Mutating a minibinder against RNA polymerase subunit sigma-24

The target is RNA polymerase subunit sigma-24 from an unclassified Pedobacter.

Target sequence: MYPSASSNIREILTKVAQGDERAFTLLFNQFYSLLERRMLYFTKSEQLAQEIALDVFLNVWINRRVLQDITCFKSYLLIVSRNHAFNCLKKHKREDNRRKQWMENTVLFLPEQPEDTFDYYSWIDAAVESLPPQQKKIYVLSRSDKMKQAQIAKELDIALETVKKHMVLALRNIKSRLRDFAV

Starting binder: PPPRFVALAFFDDDDGDTYVLFLFQNVSPDDVEAVRAALEERGYDFEIYRFDDGDDTYAIIIIRL

The two are predicted to dock like this:
Amino acid sequence: MYPSASSNIREILTKVAQGDERAFTLLFNQFYSLLERRMLYFTKSEQLAQEIALDVFLNVWINRRVLQDITCFKSYLLIVSRNHAFNCLKKHKREDNRRKQWMENTVLFLPEQPEDTFDYYSWIDAAVESLPPQQKKIYVLSRSDKMKQAQIAKELDIALETVKKHMVLALRNIKSRLRDFAV
Amino acid sequence: PPPRFVALAFFDDDDGDTYVLFLFQNVSPDDVEAVRAALEERGYDFEIYRFDDGDDTYAIIIIRL
């Protein structure tokens, strides 16, 4: 029996993950309008909202194998679409290179949730506190004191390339810690 | 019901800035204002979007790391 739009979403996702284009059409028809309306609210542009919604569904098809592991498809769509919309609004550009880079740079986590989870800024604070001393110092000067990296280099009497390296390492470590808190 | 953490994501923009995105469910307007105050106090650059989807409420919080 072929699933309908009102049937078990898990069945539809499983078939899409296997390359079933008819199941993908059902998924698209069920969620496209919802996604487009949310992108309209987020972007304030009908044309951009439509483009983002279509790009998201293209991404869903390209990466369809992960759908076997997705427990809440609606949450998956919301995260992926907001990432793309935010990047589009920040840059005001929609080039093929940006679309490909966005797809490659987005890392999605669907973790089990700790009970006291709305205090997520404490996760960021904890991640920053766990940084090695030089990385933490440079990170805090950049984010809290809003210093440009060249200014930080002068203030600390170190090379600009050293500041850049420590910022890259700090961001990588912060991301790793946030992933650990979320899992 | 209290806010429930649903997922997080990371992304980079072309300028090399890194962002974390948090998705929460069951988020009231009062919850948003508390978070906004906490993030402002800490000096983070952020955006918060609260929206409804059927019977559920959601918030997306994007923070520049």

Every structure and every verdict on binding here comes from computation, not measurement.

1. The first step is A to H at position 38, in the binder's helix, where the alanine rests against target Y121. Predicted binding is unchanged. The histidine keeps that contact and hydrogen bonds to target D125, but binder R42 loses touch with Y121, so gains and losses may cancel. The starting design remains the baseline.

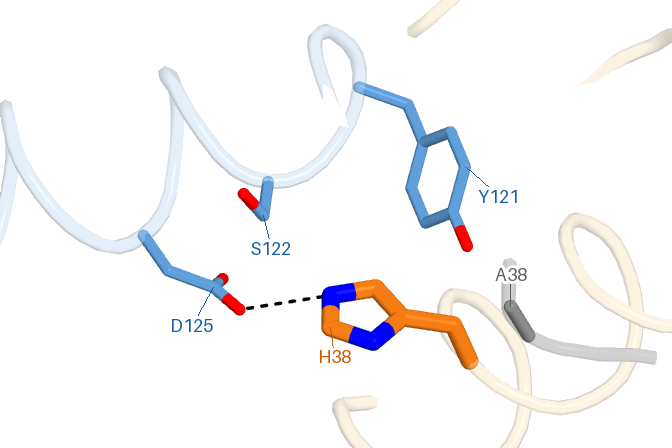
A to H at position 38 near target Y121, S122 and D125, with the old side chain gray, the new one orange and target residues blue. The close-ups each come from a single predicted structure, whose polar contacts are dashed; the text follows the consensus of the predictions, so the two can differ.

2. Next is L to K at position 65, the binder's last residue, which nestles against target I174 and L178. The predicted effect is strongly negative, and the mutation is dropped. The variant cannot be placed reliably on the target, so there are no new contacts to interpret. Probably a charged amine is a poor substitute for leucine on this hydrophobic patch.

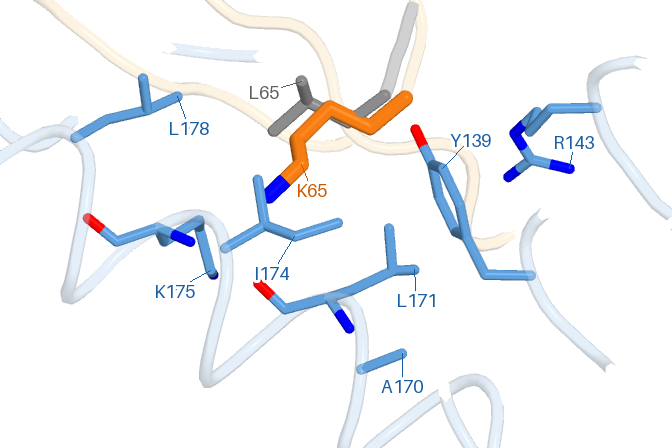
L to K at position 65, overlaid on the earlier design's pose, with target Y139, R143, I174 and L178.

3. Y to D at position 49 replaces a ring on the binder's third strand that leans on target F42. The result is a better predicted binder and becomes the baseline. The aspartate still touches F42 and forms a salt bridge with target R38. Nearby, binder D53 switches its salt bridge from R38 to target R37, binder E47 pairs with target R82, and binder Y58 hydrogen bonds to target K74. An acid likely suits this basic surface better than a neutral ring does.

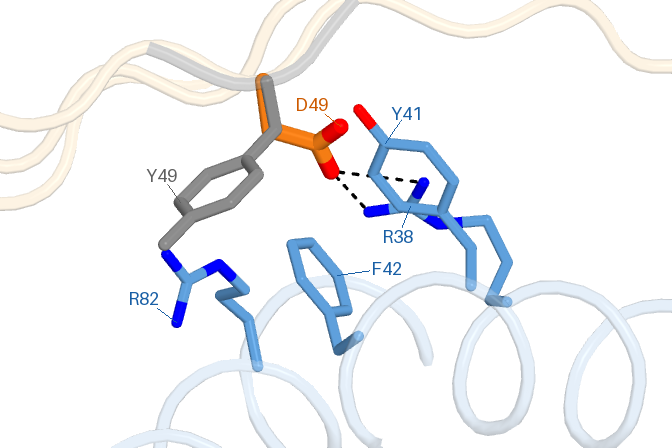
Y to D at position 49, with target R38, Y41, F42 and R82.

4. On the second strand, L to M at position 21 alters a side chain lying against target I79 and R82. Predicted binding stays about level, so the leucine stays. Methionine holds both contacts and reaches target N83, while binder D49 gains a salt bridge to R82. One flexible hydrophobic residue seems to serve as well as the other.

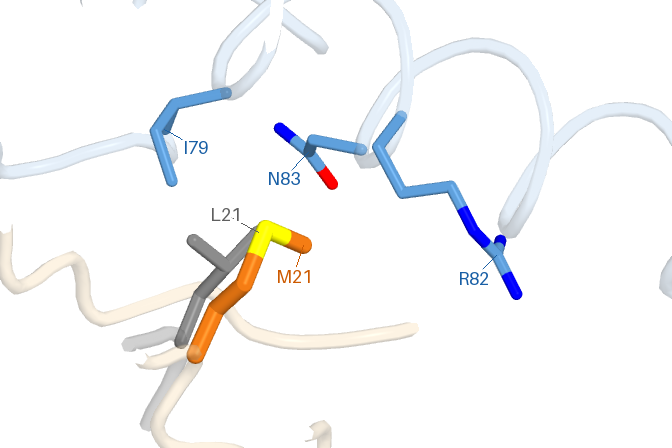
L to M at position 21, with target I79, R82 and N83.

5. A to G at position 7 removes a first-strand methyl group that only grazes target I79 and the stretch from L108 to P111. The predicted effect is neutral, and the baseline stands. Glycine skims nearly the same residues, which suggests the methyl contributes little.

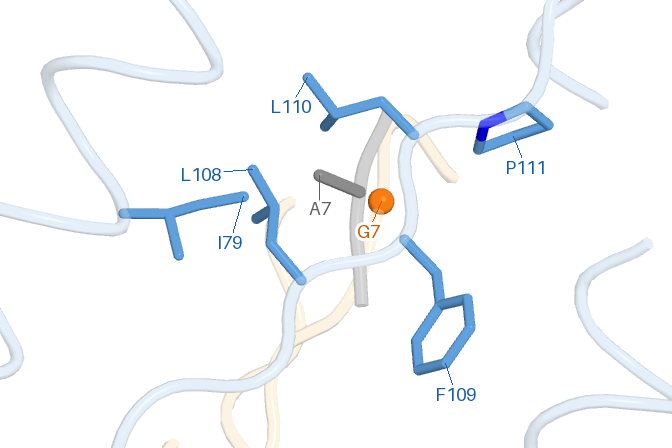
A to G at position 7, with target I79 and L108 through P111.

6. Back in the helix, V to F at position 35 enlarges a residue that touches target F118. This is neither a better nor a poorer predicted binder, and it is set aside. The ring sits against target Y120 instead, while binder V27 and D31 lose contact with F118. The added bulk appears to trade one set of contacts for another.

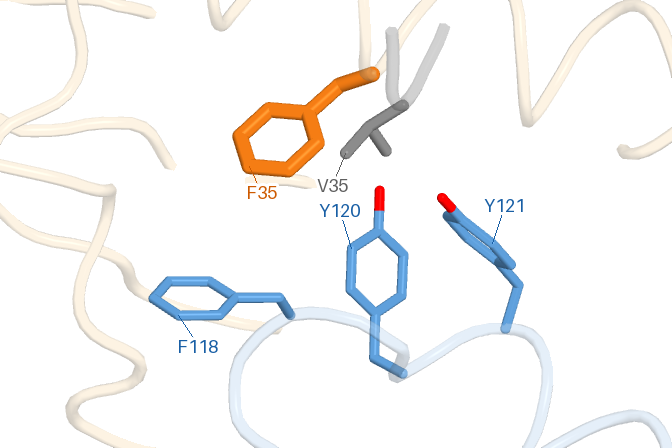
V to F at position 35, with target F118, Y120 and Y121.

7. D to E at position 56 lengthens a fourth-strand acid that forms a salt bridge with target K74. Predicted binding is unchanged, and the aspartate is retained. Glutamate makes the same bridge, so the extra reach seems unnecessary.

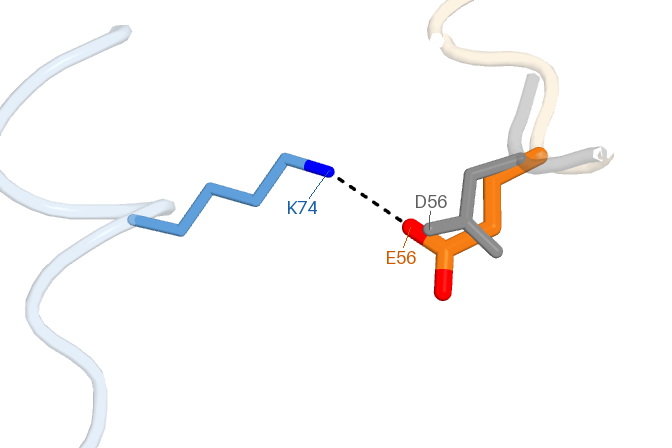
D to E at position 56, with target K74.

8. This step combines V to L at position 6 with Y to R at position 44. The first-strand valine just brushes target S75 and F109 through P111. The tyrosine, in the loop after the helix, contacts target I124 and hydrogen bonds to D125. Predicted binding is improved, and both mutations enter the baseline. Binder L6 still makes only glancing contact, whereas R44 gives up the tyrosine's partners and hydrogen bonds to target Y139. The neighboring binder G43 gains a backbone hydrogen bond to target K146, and binder L8 and L23 pick up target L178 and L78, respectively. The loop may be seated better, but this step cannot separate the two mutations.

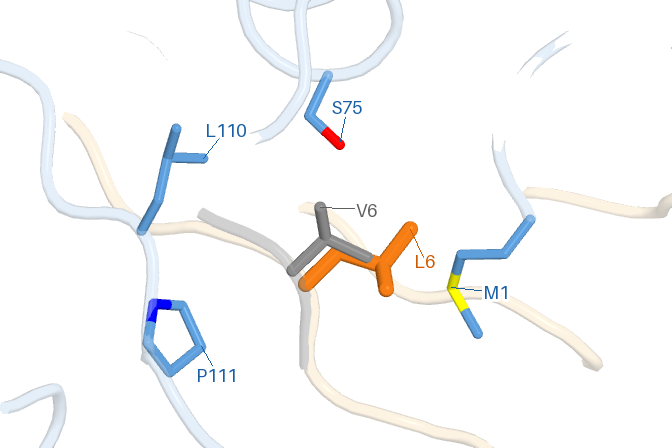
V to L at position 6, with target M1, S75, L110 and P111.

9. A to S at position 9 adds a hydroxyl to a first-strand residue touching target L108. There is no real shift in predicted binding, and the alanine stays. Serine keeps L108 and hydrogen bonds to target N83 and the backbone of V107. Those bonds may only repay the cost of taking polar groups out of water.

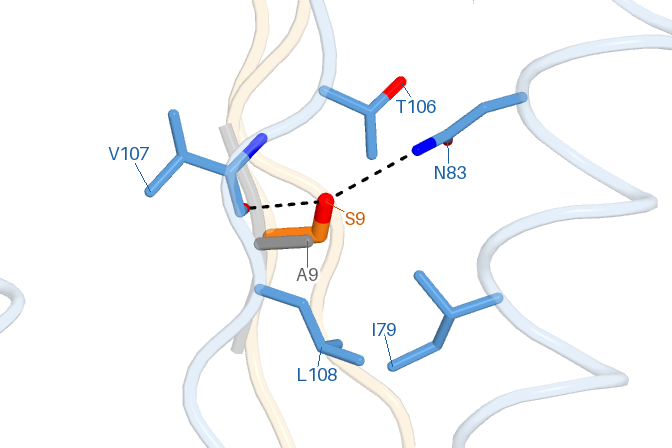
A to S at position 9, with target I79, N83, T106, V107 and L108.

10. Next door is F to Y at position 10. The phenylalanine sits among target F109, K175 and L178, and its backbone pairs with that of target V107. The variant is a much poorer predicted binder and is discarded. Tyrosine preserves the backbone bond and the K175 contact, but its ring now leans on V107 and loses F109 and L178. The likely explanation is that the hydroxyl does not fit the hydrophobic site and displaces the ring. A new salt bridge between binder D17 and target R143 does not compensate.

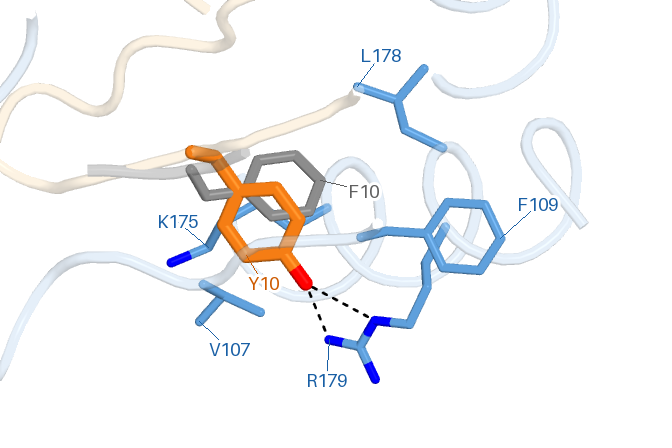
F to Y at position 10, with target V107, F109, K175, L178 and R179.

11. R to M at position 42 takes the charge off a helix residue that lies along target Y121 and forms a salt bridge with D125. Predicted binding is reduced, so the baseline keeps its arginine. Methionine hardly reaches either partner. Farther away, binder F5 loses its backbone bond to target E115 and its contact with A182. Losing the charge pair is the simplest explanation, though the wider rearrangement may contribute.

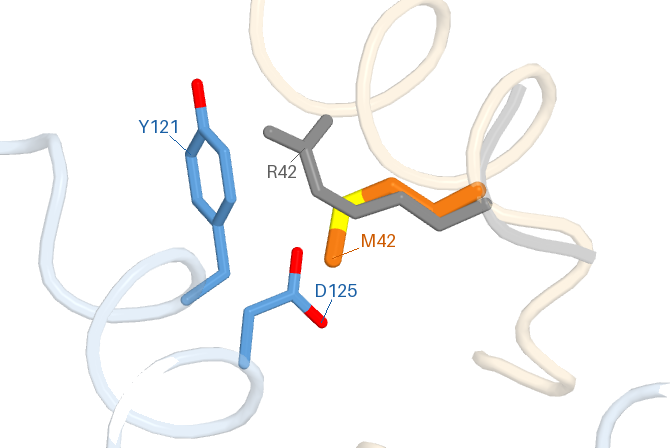
R to M at position 42, with target Y121 and D125.

12. V to S at position 35 revisits the helix valine, which now touches both target F118 and Y120. The predicted effect is positive, and the serine is carried forward. It keeps both contacts and adds a hydrogen bond to Y120. Given that phenylalanine made no difference in step 6, this spot seems to reward a small, well-placed polar group more than extra hydrophobic surface.

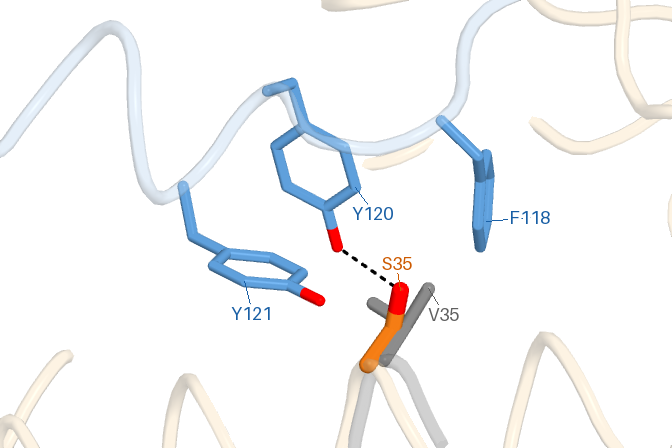
V to S at position 35, with target F118, Y120 and Y121.

13. F to L at position 5 shrinks a first-strand residue that contacts target P111, W123 and A182 and shares a backbone hydrogen bond with E115. Predicted binding holds steady, and the baseline is kept. Leucine loses P111 and the backbone bond but still meets W123 and A182, which may be the contacts that matter here.

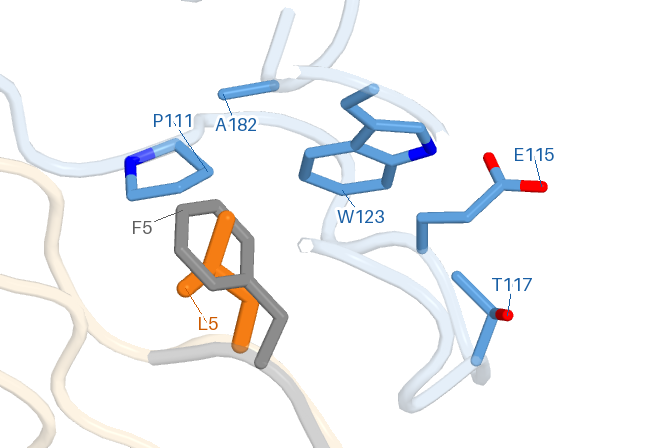
F to L at position 5, with target P111, E115, T117, W123 and A182.

14. L to V at position 21 shortens the side chain that rests on target I79 and R82. The predicted effect is negligible, and the mutation is not adopted. Valine reaches only I79. Leucine, methionine and valine all share that contact, so a hydrophobic group against I79 is probably sufficient.

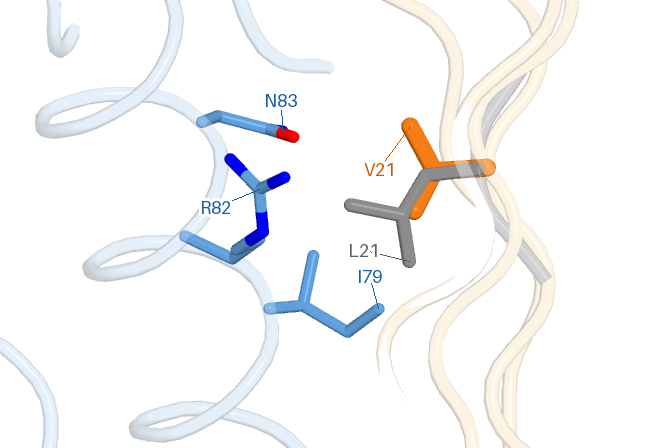
L to V at position 21, with target I79, R82 and N83.

15. Here F to L at position 5 is paired with D to Q at position 31. The phenylalanine has the same partners as in step 13, and the aspartate, in the helix, touches target F118. Predicted binding is unchanged, so neither mutation is kept. The leucine meets target L110, W123 and A182, and the glutamine stays on F118, while a few other first-strand contacts drop out. Since the leucine was neutral alone, the charge at position 31 also looks dispensable.

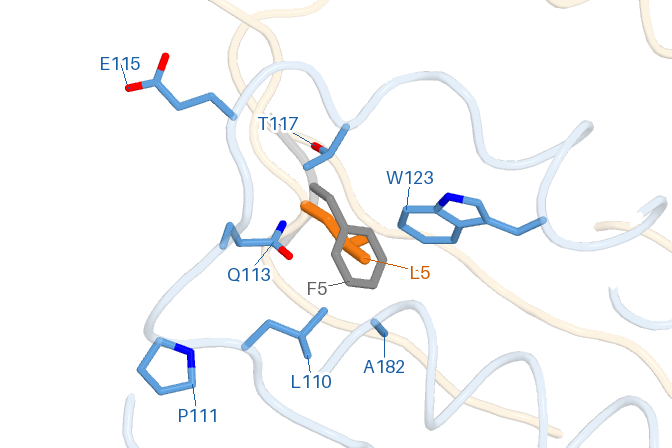
F to L at position 5, with target residues including L110, P111, W123 and A182.

16. F to K at position 11 and Y to F at position 19 alter neighboring strands. The phenylalanine contacts target N83, F86 and T106, while the tyrosine touches F86 and hydrogen bonds to K90. The variant is about as good a predicted binder as the baseline, which stays in place. Binder K11 keeps N83 and hydrogen bonds to target N87, and binder F19 has no consistent partner. Both positions thus let go of F86. New contacts, including a salt bridge from binder D12 to target K175, may offset the loss.

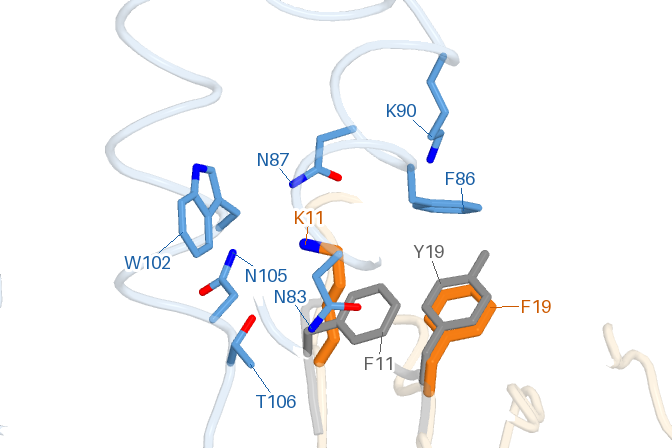
F to K at position 11 and Y to F at position 19, with target residues including N83, F86, N87 and K90.

17. L to I at position 8 reshapes a residue that pairs its backbone with target F109 and sets its side chain against F109, L178, R179 and A182. The predicted effect is neutral, and the leucine remains. Isoleucine keeps everything except R179, so the strand pairing and hydrophobic contacts appear to tolerate either shape.

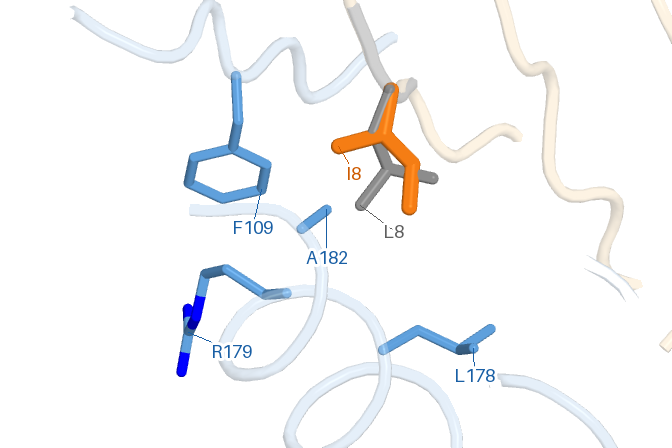
L to I at position 8, with target F109, L178, R179 and A182.

18. L to V at position 6 restores the original residue where the leucine now touches target P114. Predicted binding is unchanged, and the baseline keeps leucine. Valine only skims target S75, F109 and L110. This suggests that the gain in step 8 owes more to binder R44, although the reversal is made in a slightly different design.

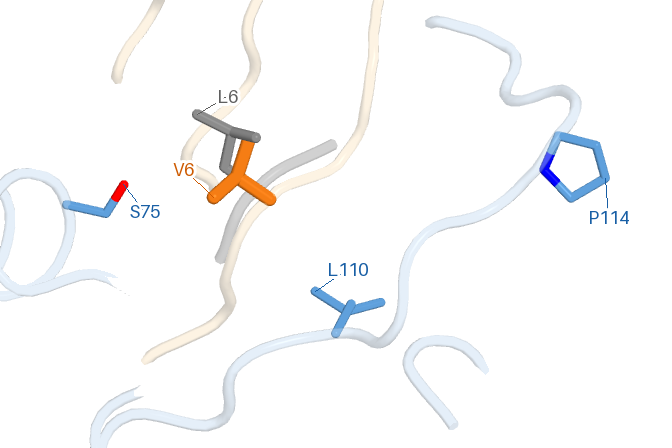
L to V at position 6, with target S75, L110 and P114.

The best design is the baseline from step 12, a far better predicted binder than the start, with a confidently modelled interface. It carries V to L at position 6, V to S at position 35, Y to R at position 44 and Y to D at position 49.

Final binder: PPPRFLALAFFDDDDGDTYVLFLFQNVSPDDVEASRAALEERGRDFEIDRFDDGDDTYAIIIIRL

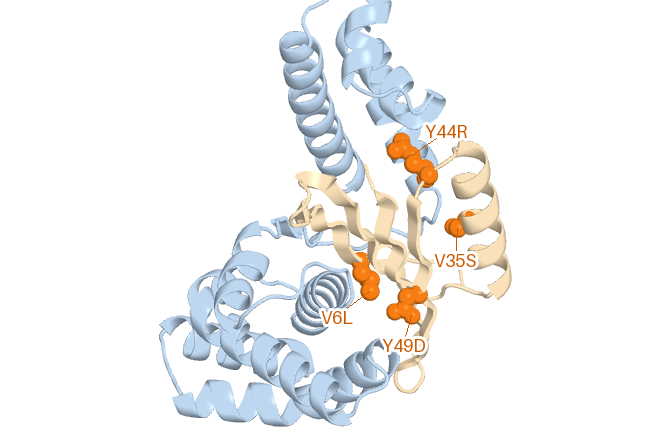
The final complex, with the target pale blue, the binder pale orange and the side chains that differ from the start as orange spheres.

For this target, the predictions favor a binder whose first strand pairs with the backbone of target V107 and F109, with hydrophobic side chains covering the patch around target F109, I174 and L178. Binder F10 and L65 are the most sensitive positions tested, so avoid a ring hydroxyl at 10 and a lysine at 65. Binder positions 5, 8 and 21 also meet hydrophobic partners but accept some variation in size or shape.

Around these contacts, the predictions favor matched polar groups on the binder: an acid at 49 facing target R38 and R82, an arginine at 42 for target D125, a serine at 35 for target Y120, and probably an arginine at 44 reaching target Y139. Avoid removing the charge at 42. Extra bulk at 35 and extra hydrogen bonds at 9 or 38 bring no predicted gain, so a new contact alone is not enough reason to keep a mutation.